# A minibinder for Histoplasma yeast-phase specific protein

The target is yeast-phase specific protein from Histoplasma.

Target sequence: MKTIYSFTRFSLLYFLCAAAETSATFILKTTLDVGEAFGQLDYTPSGMRPVKWTPYMEYATPVMLDNSTQLEIFDQNTTYYLNWDNSTASTGIYFSNASLGSGITMLQMDADGCLQWLPATGNPNGWMWCYMMDYQYRMFFYNTSFIGPPEGCGFSPVCLIPYQNKKQGVFKGRQRF

Starting binder sequence: MKGMNKEEKKKFLDSVSNEELKELIKEKAKEEGIPPPADLPYPGENEEDQKRIQREKIKEVLLK

Here is the predicted structure of the unmutated complex.
Amino acid sequence: MKTIYSFTRFSLLYFLCAAAETSATFILKTTLDVGEAFGQLDYTPSGMRPVKWTPYMEYATPVMLDNSTQLEIFDQNTTYYLNWDNSTASTGIYFSNASLGSGITMLQMDADGCLQWLPATGNPNGWMWCYMMDYQYRMFFYNTSFIGPPEGCGFSPVCLIPYQNKKQGVFKGRQRF
Amino acid sequence: MKGMNKEEKKKFLDSVSNEELKELIKEKAKEEGIPPPADLPYPGENEEDQKRIQREKIKEVLLK
């Protein structure tokens, strides 16, 4: 009974938000060891498109969770989809690497507005930031039942917050990292 | 790479192994009082491409 009510409440709330904010988008937010950060689609010379974590909300890339359970990432006039690099998949660690055309599926928002990836049955909340060797924080997913994250990494939810918060310059002058 | 100018640093960094670069960047992080970076490969099409990309990123940081 409660599960059916919660599912119905989520579906109705999501529908109302989508209907009232048809043009509205979100940005990604997580909490690093050094503070709040927002998802920005990265640029690499190799053409890979990971998500990096920036303290500057105004640089966050707009996103939308679509009806195909994919996370769309809007880079100017180009739509990318959140996806994984498969080169390390045998370790259970997935790099974010946005792709054209399609991405990972079976994403949903939980009650707090944070992403779950349902195929990760052992750890649907396995969102992980890692501080990489170029001193950038990037988005990963770690589908493990193991003890904690690797050194230089941490688990933190990835949540969607309204895009309109991005246009406020409140965080621009208060870099934590 | 102590006391080197930028061109000398670049030549030195081009000559060292990937493992030596990783140790240099970890030592730099320790000296700056920041957390050690994760030893994870960058996205790439294959293992060789991943190593090349990581090497480029580390050198960019060390040459600053």

All structures and outcomes here are computed predictions rather than measurements, and real binding may differ.

## The binder's long loop and helix 3

The first design changes the binder at two sites, I34F in the long loop and K57L in helix 3. The starting binder has no reliable placement on the target, so neither old residue has contacts to describe. Computed binding goes up sharply, and this design becomes the reference, on which further changes are made and judged. F34 lies against target Y135 and R176, and L57 against target P45 and D134. An aromatic ring and an uncharged leucine probably offer better packing surfaces, though their contributions cannot be separated.

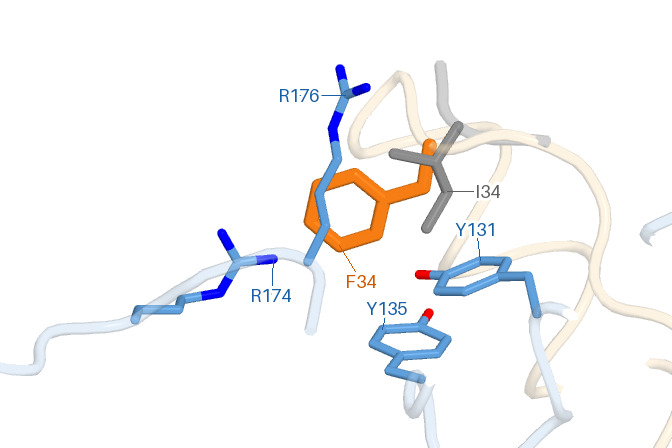
I34F with target Y131, Y135, R174 and R176, showing the old side chain in gray, the new one in orange and target residues in blue. In every panel, a dashed line is a polar contact in that particular model; the text goes by what most predictions agree on, which may be fewer bonds.

A38G alters a loop residue that touches target G152 and shares a backbone hydrogen bond with target Y131. The change is expected to reduce affinity and is dropped. Glycine keeps the hydrogen bond but loses G152, while binder L40 gains target C153. The missing methyl and a floppier backbone may both weaken the fit.

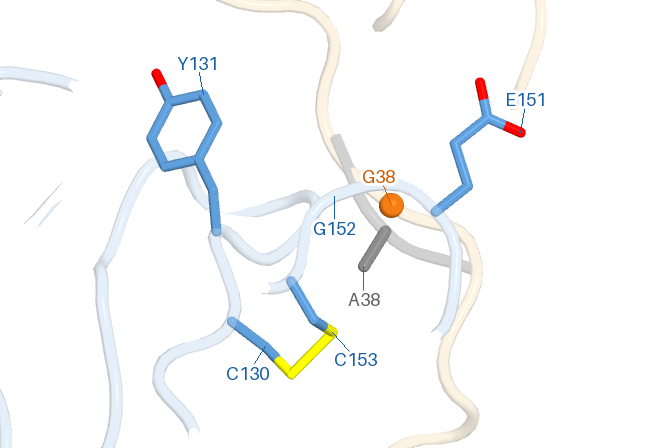
A38G beside target C130, Y131, E151, G152 and C153.

V61A shortens a helix 3 side chain resting on target D134 and Y135. By the model, this design is less likely to bind, so valine stays. Alanine reaches the same partners, but presumably covers less of their surface.

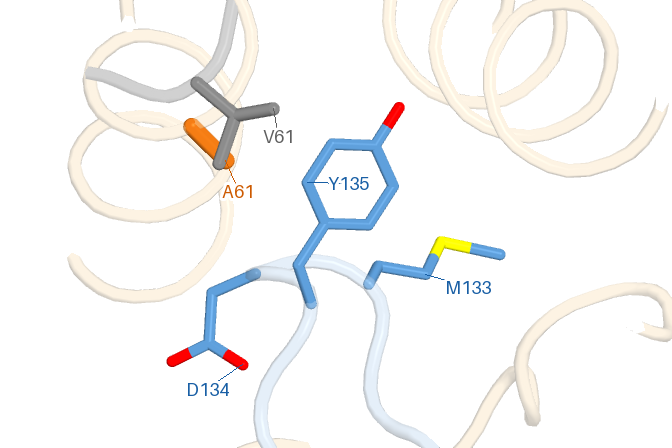
V61A beside target M133, D134 and Y135.

P36K and P43A replace two loop prolines, the first touching target E151 and the second target M48, D85 and F95. Computed binding falls steeply, and neither change is kept. The binder no longer has a dependable position on the target. The rings may both shape the loop and supply packing, but either change could be responsible.

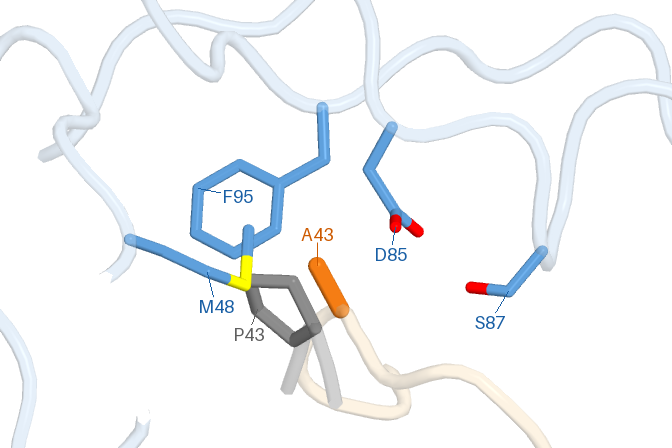
P43A with target M48, D85, S87 and F95.

R52P puts proline into helix 3, where the arginine has no consistent target partner. It is expected to reduce affinity greatly, and the reference stands. The model cannot place this binder with confidence. Proline lacks the amide hydrogen a helix relies on, so it probably distorts the segment carrying binder L57 and V61.

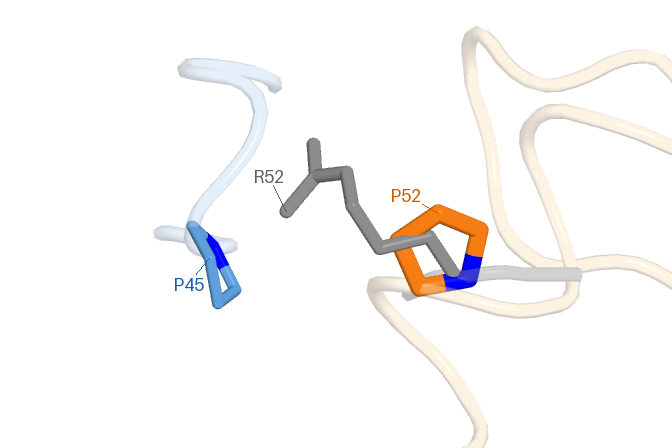
R52P near target P45.

## Helix 2 and the rest of the binding face

The next design pairs E32M in helix 2 with D39A in the loop. E32 only grazes target Y135, while D39 lies against target M133. The model finds this design far less likely to bind, and both changes are discarded. With no trustworthy complex to inspect, the cause is unclear, though removing two carboxylates may upset local polar interactions.

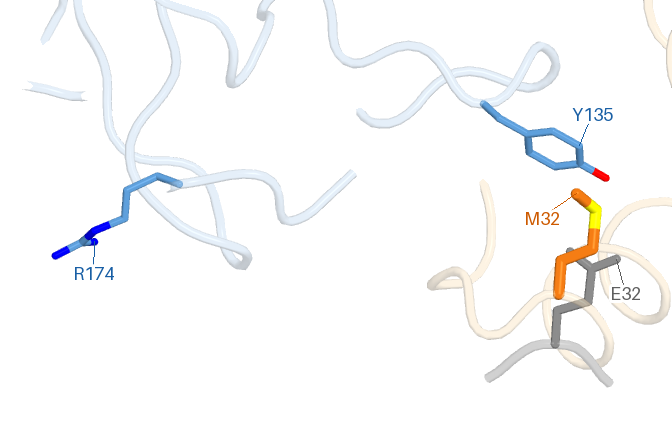
E32M with target Y135 and R174.

K28W places tryptophan where a helix 2 lysine just brushes target Y135. Computed binding drops a long way, so lysine remains. No clear binding mode emerges. Perhaps this edge position suits a flexible, charged side chain better than a bulky ring.

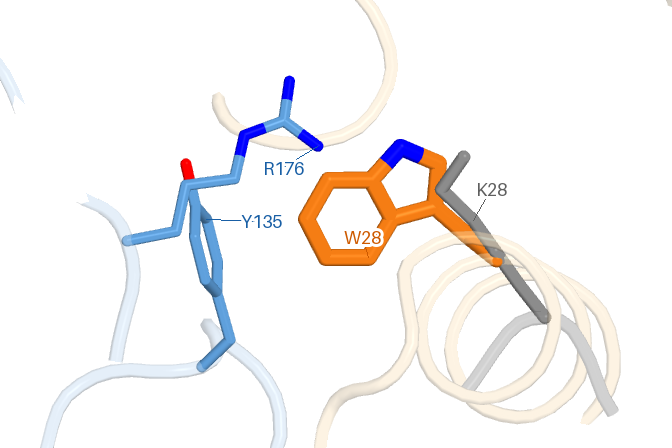
K28W with target Y135 and R176.

K26E reverses the charge of a helix 2 residue in marginal contact with target M133. The expected result is a large loss of affinity, and the reference is unchanged. The binder's placement becomes uncertain. So slight a contact does not explain this, although altered charge balance along the helix might.

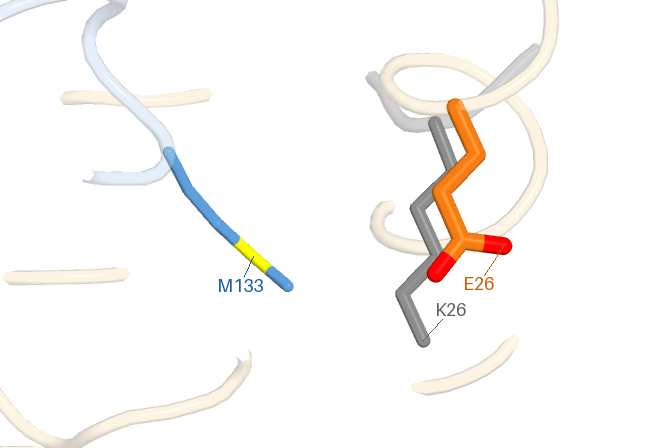
K26E near target M133.

A38G and V61A now come together, affecting the loop's contacts with target Y131 and G152 and helix 3's with target D134 and Y135. Computed binding goes down heavily, and the pair is set aside. Each change alone still allowed a defined complex, whereas the combination does not, suggesting that the two losses accumulate.

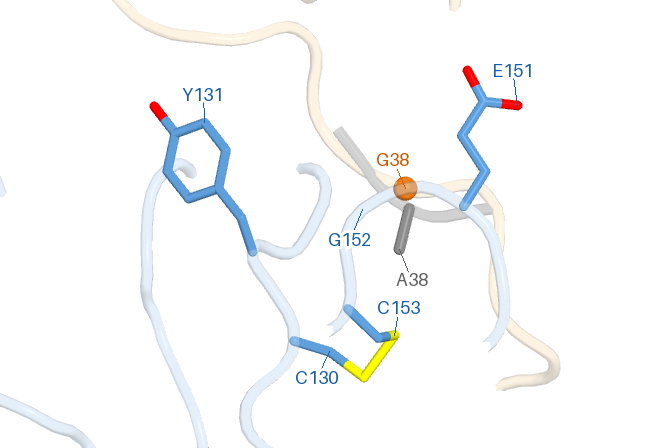
A38G in the paired design, with target C130, Y131, E151, G152 and C153.

N18T changes a helix 2 residue that makes no lasting contact with the target. It is expected to enhance affinity and joins I34F and K57L in the reference. Threonine has no steady partner either, but binder E45 now meets target M48. The effect seems indirect, and the contacts do not show how it arises.

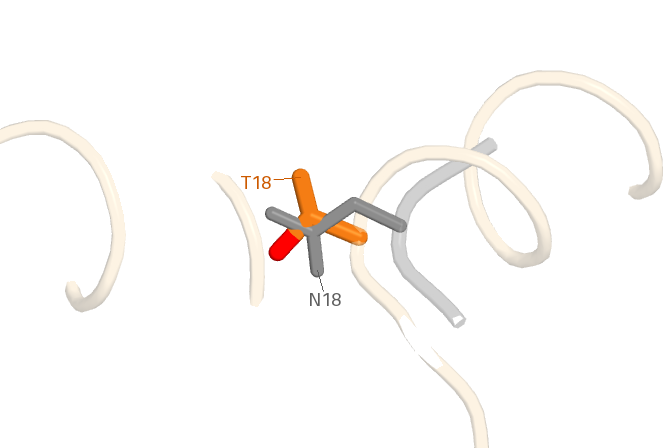
N18T, with no target residue near enough to draw.

K28F in helix 2 comes with D49P in helix 3. The old residues only skim target Y135 and S46, respectively. By the model, the design is much less likely to bind, and neither change carries forward. It has no well-defined position on the target. This echoes both the aromatic at binder position 28 and the helical proline at 52, so either change could be at fault.

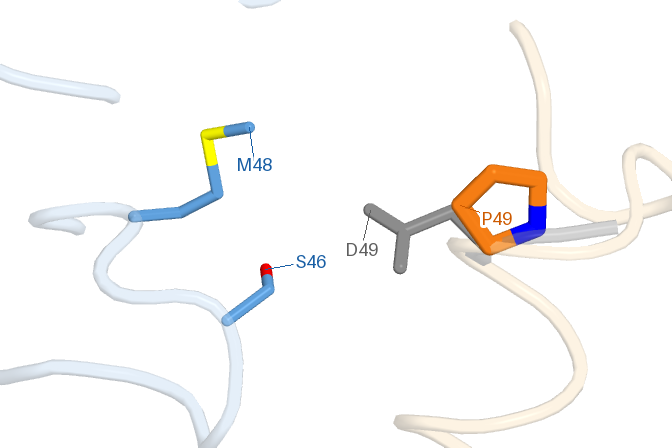
D49P with target S46 and M48, the variant overlaid on the earlier design's pose.

## Along the target's C130 to M132 strand

L40I and K64Q are tried together. Binder L40 nestles against target C130, M132 and F140, while the terminal K64 has no regular partner. Computed binding is essentially unchanged, so the reference stays. I40 retains C130 and F140 but not M132, and Q64 finds no steady contact. Binder K28 settles against target Y135, but binder F34 loses target Y135, binder P35 loses target Y131, and binder Y42 loses its hydrogen bond to the target M133 backbone. The site appears to tolerate a similar hydrophobic residue, with some rearrangement.

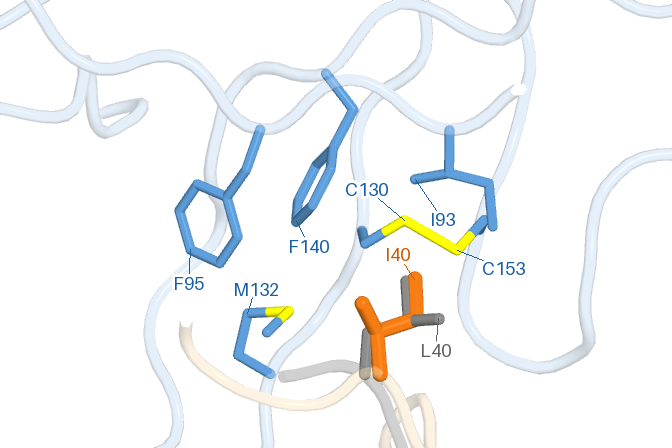
L40I among target I93, F95, C130, M132, F140 and C153.

P37Q replaces a loop proline lying against target Y131 and M133. It is expected to enhance affinity greatly, and this design becomes the reference. Glutamine keeps both partners. Binder E32 gains a hydrogen bond to target Y135, and binder F34 and A38 gain contacts with target Y131 and C130, respectively. Meanwhile, binder L40 parts from target M132 and binder E45 from target M48. Freeing the last of three consecutive prolines may let the loop sit more snugly along the target strand.

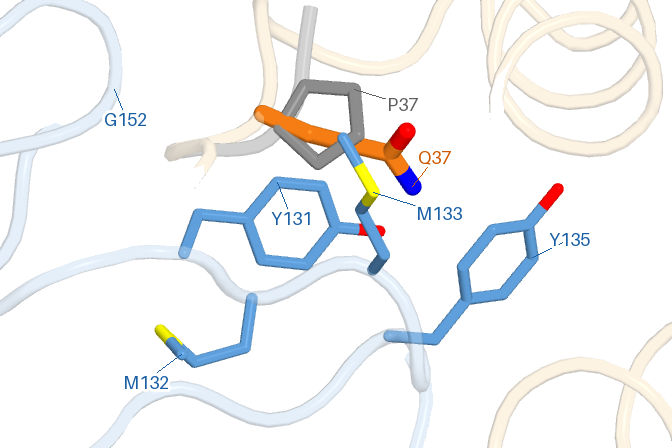
P37Q with target Y131, M132, M133, Y135 and G152.

## The target surfaces around F95 and M133

P41V and P43V change two prolines farther along the loop. P41 touches target T88, and P43 sits against target M48, D85 and F95. Computed binding goes down sharply, so both prolines stay. V41 has no stable partner, and V43 only brushes target S87 and T88. Between them, binder Y42 loses its packing against target D134 and its hydrogen bond to that residue's backbone. One or both prolines probably hold this stretch in register.

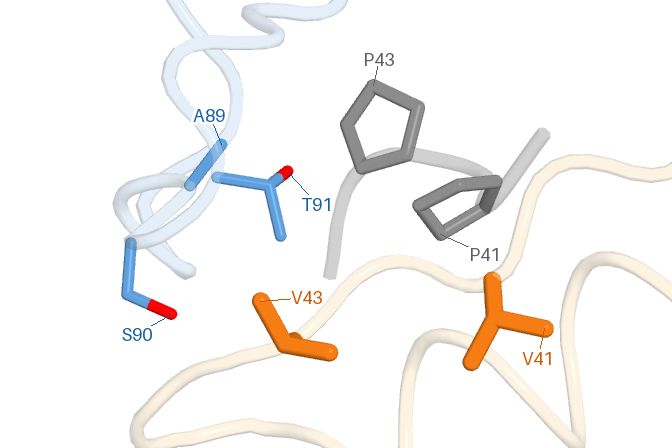
P43V and P41V with target A89, S90 and T91, the old binder overlaid on the new pose.

I25Y enlarges a helix 2 side chain that contacts target M133 and Y135. The model makes this design far less likely to bind, and isoleucine is retained. The variant cannot be placed reliably, possibly because tyrosine is too large for the space between helix and target.

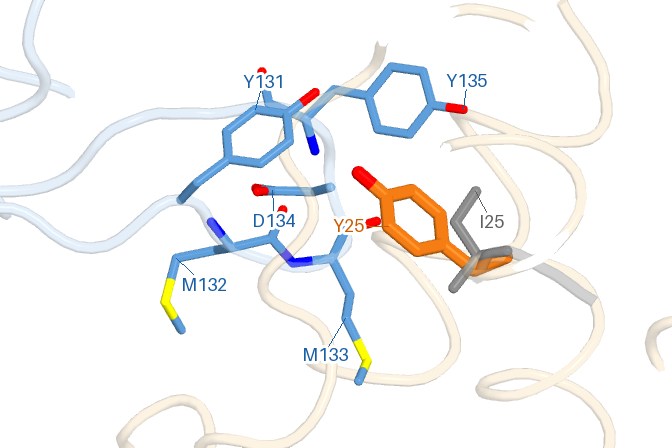
I25Y with target Y131, M132, M133, D134 and Y135, the variant overlaid on the earlier design's pose.

P43S alters only the proline facing target M48, D85 and F95. It is expected to reduce affinity and is not adopted. Serine keeps M48 and D85 and adds a hydrogen bond to D85, but loses F95. That bond apparently cannot replace the ring's rigidity and nonpolar surface, a reading consistent with the paired designs carrying alanine or valine here.

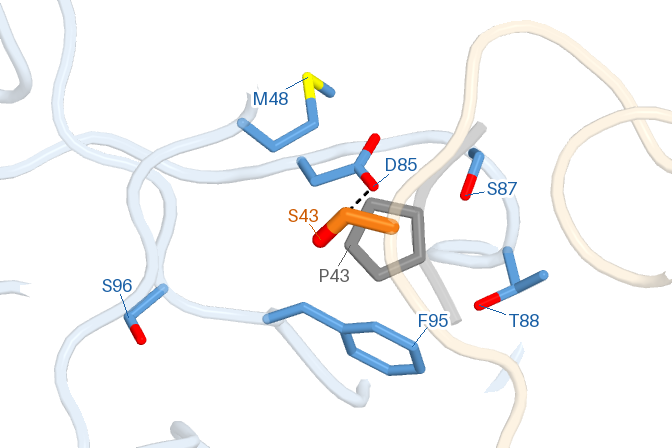
P43S with target M48, D85, S87, T88, F95 and S96.

## The whole interface

The best design overall is the one produced by P37Q, which also carries N18T, I34F and K57L. Its modelled interface is confident, and its computed binding is far above that of the starting binder.

Final sequence: MKGMNKEEKKKFLDSVSTEELKELIKEKAKEEGFPPQADLPYPGENEEDQKRIQRELIKEVLLK

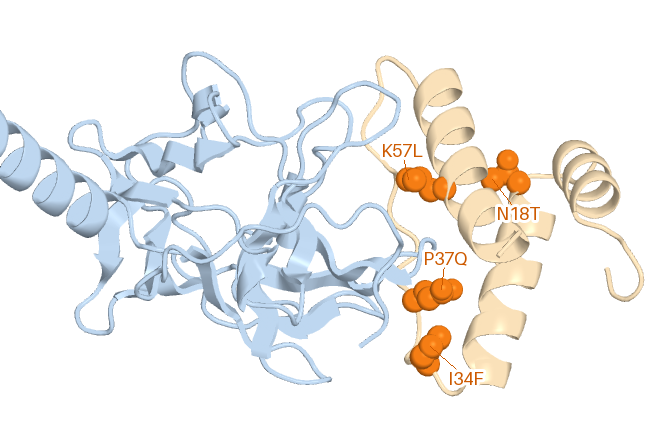
The whole final complex, with the target in pale blue, the binder in pale orange and side chains that differ from the start as orange spheres.

The predictions favor a binder whose loop follows the target strand at Y131. That loop has an aromatic at 34 against target Y131, Y135 and R176, although F34 was introduced only together with L57. Glutamine is preferred to proline at 37, and alanine to glycine at 38, where the backbone bonds to target Y131. Leucine or isoleucine at 40 covers target C130 and F140. Binder Y42, never varied, hydrogen-bonds to target M133 and D134, and proline at 43 is favored against target M48, D85 and F95.

On the binder's helices, the predictions favor medium-sized aliphatic side chains: I25 and V61 around target M133 to Y135, and probably L57 against target P45. Polar contacts complete the modelled interface, with hydrogen bonds from binder E32 to target Y135 and from binder Q50 to target S87, and a salt bridge between binder E60 and target R174.

The model disfavors proline within helix 3, aromatics at binder positions 25 and 28, charge reversal at 26, smaller side chains at 38 and 61, and replacement of P43. Changes to binder E32, P36, D39 and P41 also call for caution, although each was tried only as part of a pair.